# Mutating a helical minibinder against a carboxymuconolactone decarboxylase family protein

An arginine near the target's N terminus stands out at this site, contacted by two helices of the starting design. The target is a carboxymuconolactone decarboxylase family protein from Pseudomonadota, and the binder is a 72-residue miniprotein. All structures and binding outcomes here are computed, not measured.

Target sequence: MQPRLNHRIAAPAAFRGLDETRRYLDACGLDRKLRLLLEIRVSQINGCAYCVDKHVSEARAAGEAQQRLDCLCVWRETSLFDARERAALAWAEALTLLAQSHAPDDVYGEVRAQFDDKALADLTLAIALINAFNRFGVGFRLAPAQHA

Starting binder: QDFMAELRELLDSFEADDDIDYAFNRINDILEAADDDAYETGDMDEEEEERLYKAAEYVLDEIIERVERAKQ

Co-folded model of the target and the binder:
């Protein structure tokens, strides 16, 4: 597969803002392991192989269990994820498949039970950001390099 | 951190049958790292940044040309 446009070269100023948002999220207090799970799950739904590869590598480096990573794409069918993680994953899926889900009240209610105002805003920002990066990865056919 | 040197090393070491996805990823990593460094230090001015991005474009164009030529 051949990559298309290199988006950072084509529009450098556009990605300075996205990188600043990433730096905010790195320091905002949202649990890093939780954020990585969302980044992976959203990237799976959107089909961004580059992003799945990157964030799985980061999650493993952060000590994430292999079984949890293997089953993340079918998390609903497991007991491997706790109530807070499940609420966050459902919210991430709803906001990724937004045109179909319309962010329904039951999913919102569950995530509100686990996240206060700031945490939910930060969580939602993280979901939006990985979706933004996925558009560039998939749209311009960025693919994972073979690991050495 | 010498990001221009990293771009030069990529260009100098890249063979036409190497993985072009590696080159794309490496360039993106260099540019992201440069942005992080500029944020942390404030050392890179606007002119230096423009030179870096133009160098990245040149390196990418050269690598693409090498890969395309090897297919002929």
């Amino acid at each position: 597969m051949q990559p298309r446009l290199n988006h950072r070269i084509a529009a450098p100023a556009a990605f300075r803002g996205l990188d600043e948002t990433r730096r905010y999220l790195d320091a905002c207090g949202l649990d890093r392991k939780l954020r990585l799970l969302l980044e992976i799950r959203v990237s799976q739904i959107n089909g961004c192989a580059y992003c799945v590869d990157k964030h799985v590598s980061e999650a493993r480096a952060a000590g994430e269990a292999q079984q949890r990573l293997d089953c993340l794409c079918v998390w609903r069918e497991t007991s491997l994820f706790d109530a807070r993680e499940r609420a966050a994953l459902a919210w991430a899926e709803a906001l990724t498949l937004l045109a179909q889900s319309h962010a329904p009240d039951d999913v919102y209610g569950e995530v509100r039970a686990q996240f206060d105002d700031k945490a939910l805003a930060d969580l939602t920002l993280a979901i939006a950001l990985i979706n933004a990066f996925n558009r560039f990865g998939v749209g311009f056919r960025l693919a994972p390099a073979q690991h050495a | 951190q010498d990001f221009m040197a990293e771009l030069r090393e990529l260009l100098d070491s890249f063979e036409a049958d190497d993985d072009i996805d590696y080159a794309f990823n490496r360039i993106n990593d260099i540019l992201e790292a440069a942005d992080d460094d500029a944020y942390e230090t404030g050392d890179m001015d606007e002119e230096e940044e423009e030179r870096l991005y133009k160098a990245a474009e040149y390196v990418l164009d050269e690598i693409i040309e090498r890969v395309e030529r090897a297919k002929q």

That arginine is target R8. Binder helix 2 runs past it, from target P3 and A143 at one end to R22 and R23 at the other, while helix 3 covers target I9 and P12. Each mutant is compared with the parent, the top-ranked design at that point.

## 1. Y39→D

Y39→D, in helix 2, leaves predicted binding about the same. The tyrosine lies against target R23. Aspartate keeps that contact and adds a salt bridge, but also approaches target E20, so attraction and repulsion may cancel. Y39 stays.

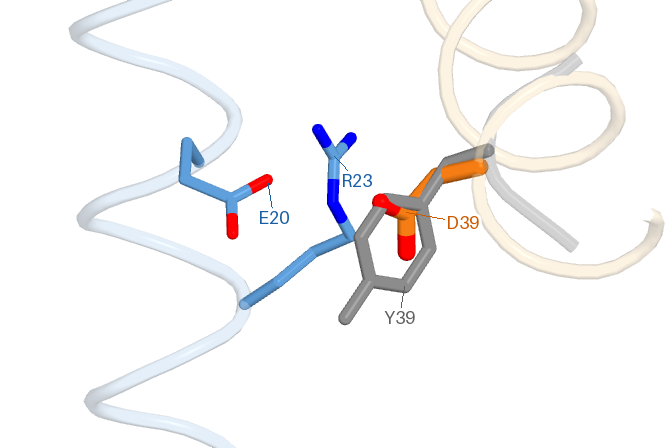
Binder Y39→D beside target E20 and R23, with the old side chain gray, the new one orange and target residues blue. Each close-up shows one of several predicted models, with close polar atoms joined by dashes; the discussion ignores those that don't recur across predictions.

## 2. N25→G, Y53→H, L60→F and E68→S

With N25→G, Y53→H, L60→F and E68→S, the mutant scores far below the parent and is dropped. In the parent, N25 touches target Y50 and hydrogen-bonds to the A143 backbone, which needs a side chain that glycine lacks. Y53 rests on target R8 and P12, L60 meets N6 and I9, and E68 only grazes Q2. The mutant cannot be placed reliably, and no single change can be blamed.

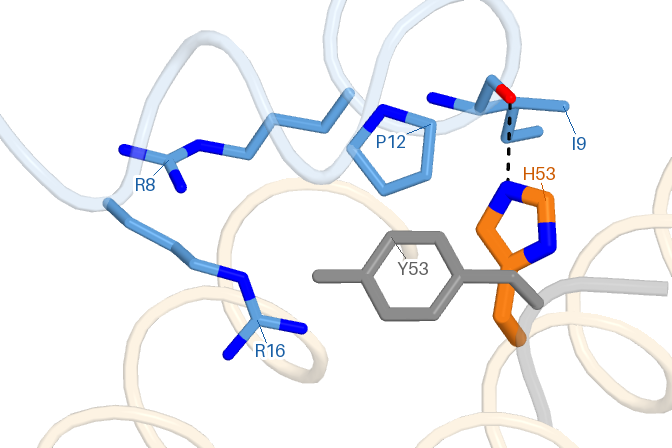
Binder Y53→H with target R8, I9, P12 and R16.

## 3. Y39→W

Y39→W ranks level with the parent. Tryptophan leans on target R23 as tyrosine does, and the larger ring finds no additional partner. The tyrosine is retained.

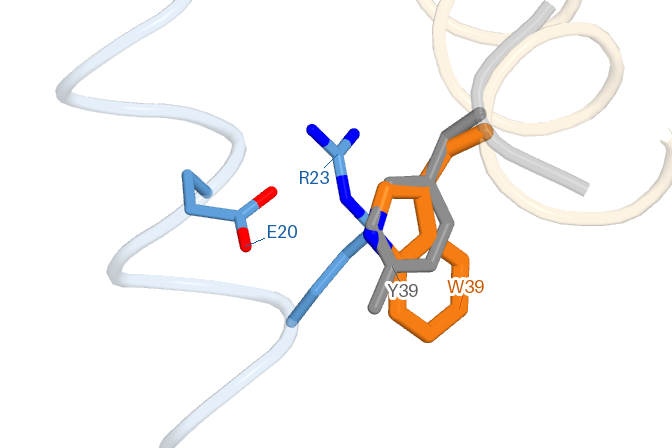
Binder Y39→W near target E20 and R23.

## 4. D19→R, I27→R, D35→N and E49→V

Combining binder D19→R, I27→R, D35→N and E49→V gives a large predicted loss. In the parent, binder D19 hydrogen-bonds to the target Q146 backbone, I27 touches target I9, and D35 and E49 pair with target R23 and R16. Removing three acids and adding two arginines plausibly suits this basic surface poorly, but there is no dependable model of the complex to check. The parent stands.

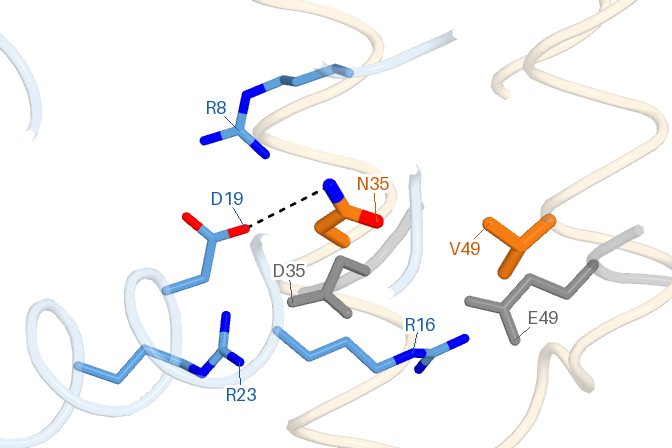
Binder D35→N and E49→V among target R8, R16, D19 and R23.

## 5. V67→T

V67→T has no appreciable predicted effect and is not kept. Neither valine nor the similarly shaped threonine makes lasting contact with the target from this part of helix 3.

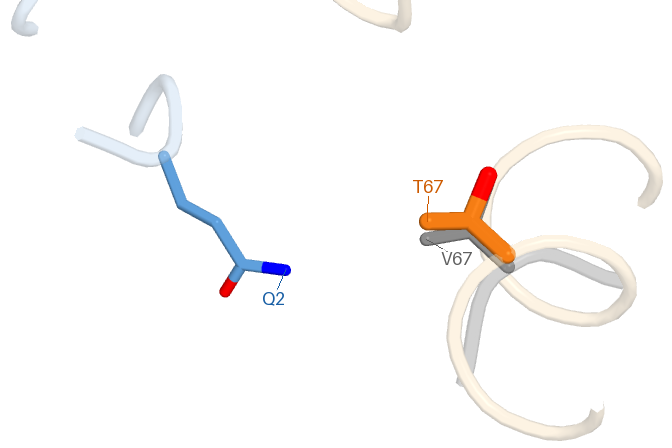
Binder V67→T, with target Q2 drawn.

## 6. D35→N

On its own, D35→N is predicted to improve binding. The helix 2 aspartate forms a salt bridge with target R23 but sits close to another acid, target D19. Asparagine gives up the bridge and hydrogen-bonds to that D19 instead. Turning a repulsion into a hydrogen bond apparently outweighs the lost ion pair, perhaps because binder D36 also engages R23. This change, which mutant 4 contained alongside three others, enters the parent.

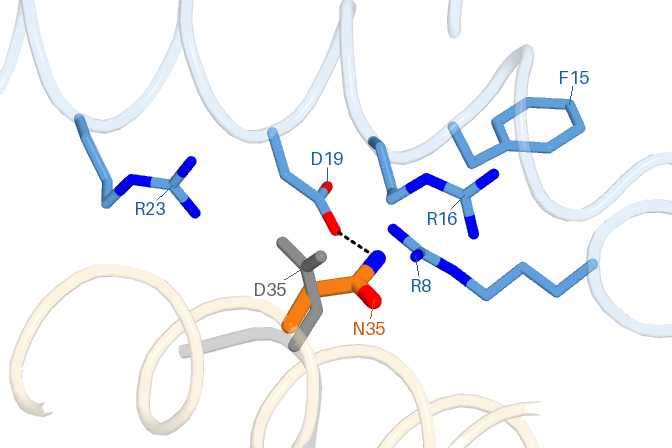
Binder D35→N with target R8, F15, R16, D19 and R23.

## 7. D21→S

D21→S brings a further predicted gain and is carried forward. Early in helix 2, the parent's aspartate only brushes target P3, A143, P144 and A145, whereas serine settles against A143. These loop residues offer a carboxylate no countercharge, so a small neutral side chain probably fits more comfortably.

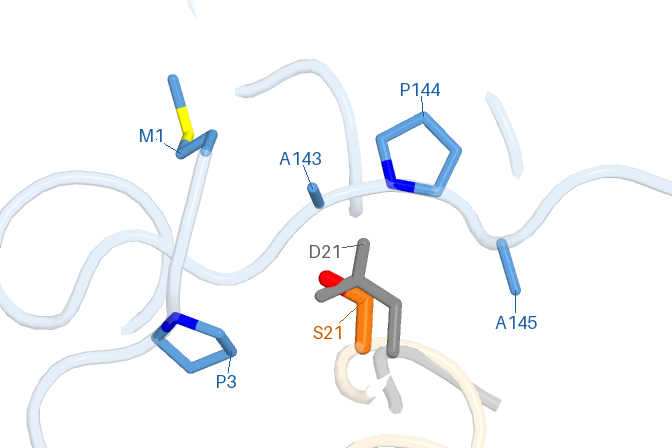
Binder D21→S near target M1, P3, A143, P144 and A145.

## 8. R51→E

The R51→E mutant scores alongside the parent and is set aside. Neither side chain engages the target from this helix 3 position, and the extra negative charge earns nothing evident despite the target's arginines.

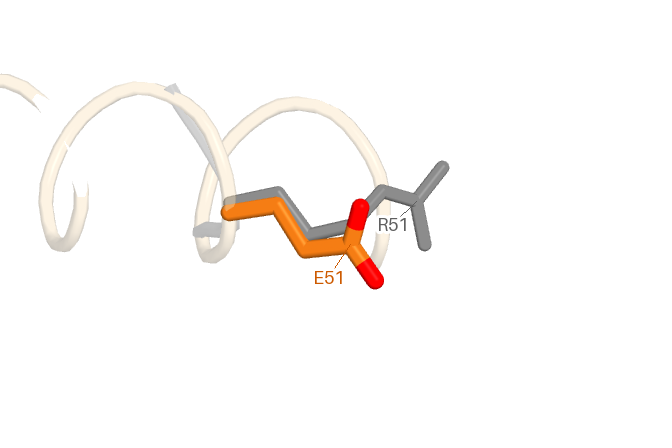
Binder R51→E, with no target residue close enough to draw.

## 9. E65→S

Predicted binding holds steady with E65→S. This helix 3 position lies outside the interface with either residue, and the parent keeps its glutamate.

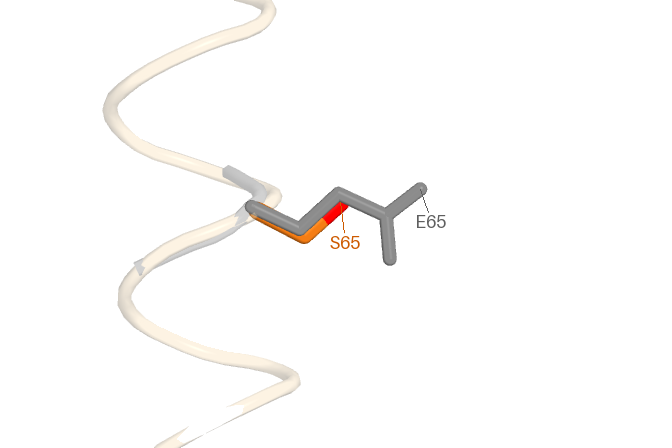
Binder E65→S, with no target residue nearby.

## 10. I63→A

I63→A ranks neither better nor worse, so it is not adopted. Neither residue holds a target contact from helix 3. Elsewhere, binder I20 picks up target P3 while S21 lets go of A143, an exchange with no clear net effect.

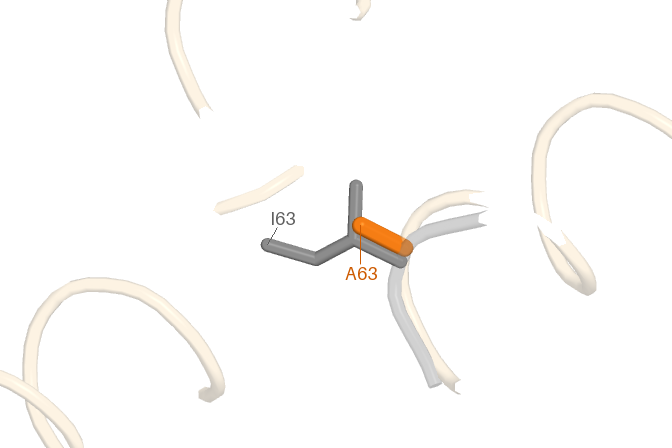
Binder I63→A, shown without target residues because none is close.

## 11. N25→E, I27→K, E32→S and N35→D

N25→E, I27→K, E32→S and N35→D together are expected to reduce affinity sharply. All four lie in helix 2. Charges replace N25, at the target A143 backbone, and I27, against nonpolar target I9. Serine cannot keep E32's salt bridges to target R22 and K54, and an acid returns opposite target D19. Any of these could matter, but the binder's position becomes too uncertain to tell. None is kept.

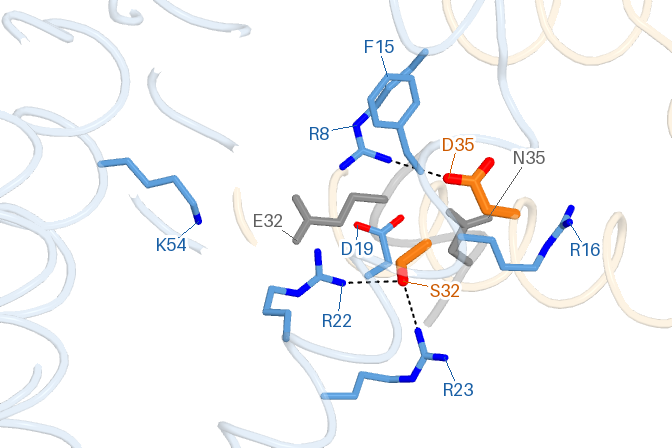
Binder N35→D and E32→S with target R8, R16, D19, R22, R23 and K54.

## 12. F24→N, D45→T, E48→D and E57→A

The mutant carrying F24→N, D45→T, E48→D and E57→A scores above the parent and replaces it. In helix 2, F24 lies against target P3, L5 and N6. Asparagine keeps P3, loses L5 and hydrogen-bonds to N6, a natural pairing of amides. Nearby, binder I20 gains target Q2, and S21 now hydrogen-bonds to the target M1 backbone.

In helix 3, A57 only skims target I9, which E57 contacts more fully. Positions 45, in a loop, and 48, in helix 3, stay off the interface. A closer fit to the target's N terminus is a plausible explanation, though no change is tested separately.

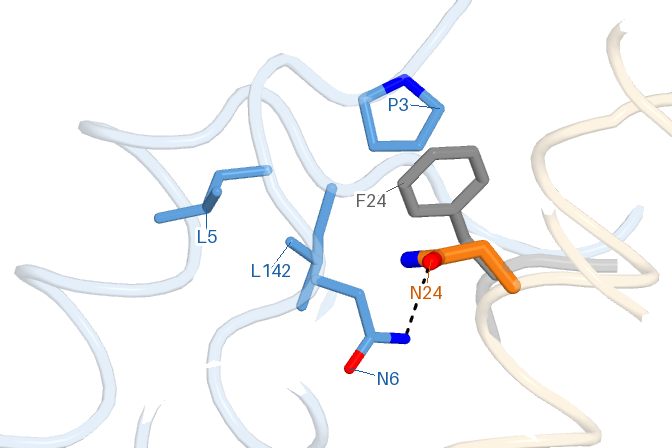
Binder F24→N with target P3, L5, N6 and L142.

## 13. D17→T

D17→T makes no real difference to the ranking. Neither residue has a persistent target partner from the loop before helix 2, and D17 remains.

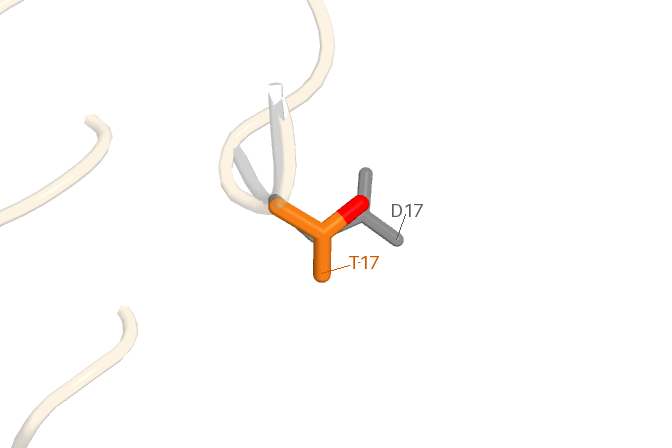
Binder D17→T, with no target residue in drawing range.

## 14. E15→K

With E15→K, expected affinity is essentially unchanged. This loop position is also clear of the target, which probably explains why a charge reversal is tolerated. The parent is unaltered.

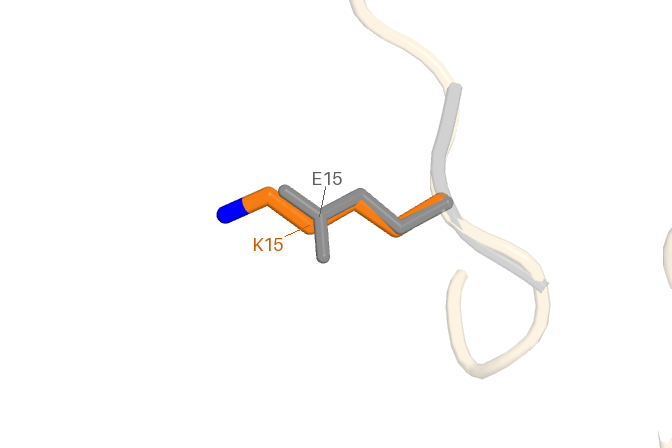
Binder E15→K, with no target residue close by.

## 15. D19→Q, N25→I, I27→S and E32→N

Binder D19→Q, N25→I, I27→S and E32→N are together predicted to impair binding severely. Binder D19 by now only grazes target M1 and Q146, but the others have firmer roles. Isoleucine cannot reproduce N25's side-chain hydrogen bond, serine offers target I9 little nonpolar surface, and asparagine lacks E32's charge for target R22. These are inferences from the parent, since no trustworthy arrangement emerges for the mutant, which is discarded.

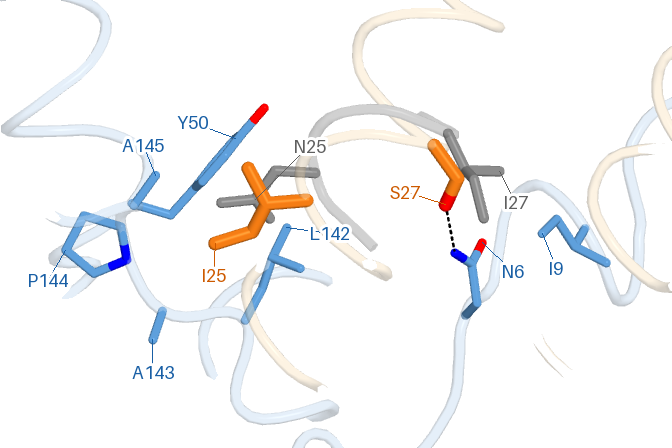
Binder N25→I and I27→S with target N6, I9, Y50 and L142 to A145.

## 16. N35→D

The reversion N35→D ranks worse, and asparagine stays. N35 touches target R16 and hydrogen-bonds to target D19. Aspartate loses both contacts and recovers the R23 salt bridge, along with the like-charge approach to D19. Target R8 also trades contact with binder E32 for Y53. The result mirrors mutant 6, supporting the idea that the repulsion costs more than the bridge returns.

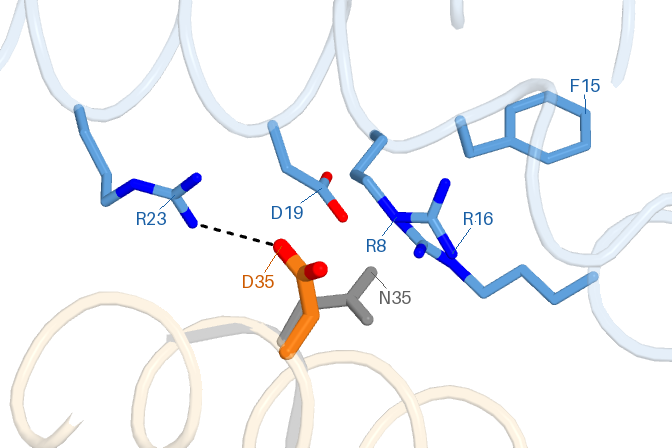
Binder N35→D with target R8, F15, R16, D19 and R23.

## The final design

Mutant 12 is the overall best, carrying D21→S, F24→N, D35→N, D45→T, E48→D and E57→A. It scores far above the starting design, and its interface is predicted with confidence.

Final binder: QDFMAELRELLDSFEADDDISYANNRINDILEAANDDAYETGDMTEEDEERLYKAAAYVLDEIIERVERAKQ

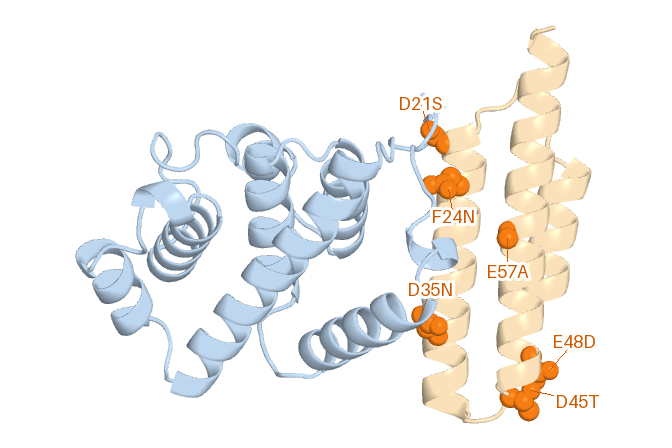
The final complex, with the target pale blue, the binder pale orange and side chains that differ from the start as orange spheres.

## What the predictions favor

The clearest preferences are for neutral polar side chains in place of two acids: asparagine at binder position 35, opposite target D19, and serine at 21, beside the target's terminal loops. N24 and N28 both hydrogen-bond to target N6, though N24 is supported only as part of a group.

The modelled nonpolar core has binder I27, Y53, A56 and L60 around target I9, with L31 against R8 and I20 against Q2 and P3. Binder N25 bonds to the target A143 backbone. Every large predicted loss changes N25, I27 or both, so they are prudent to keep, although neither is varied alone.

Acids belong where they meet arginines: binder E32 with target R22, D36 with R22 and R23, and E49 with R16. Position 39 accepts tyrosine, tryptophan or aspartate about equally, and single changes away from the interface do little. The predictions argue against aspartate at 21 or 35, and against replacing several interface side chains with ones that cannot keep their hydrogen bonds, salt bridges or nonpolar contacts.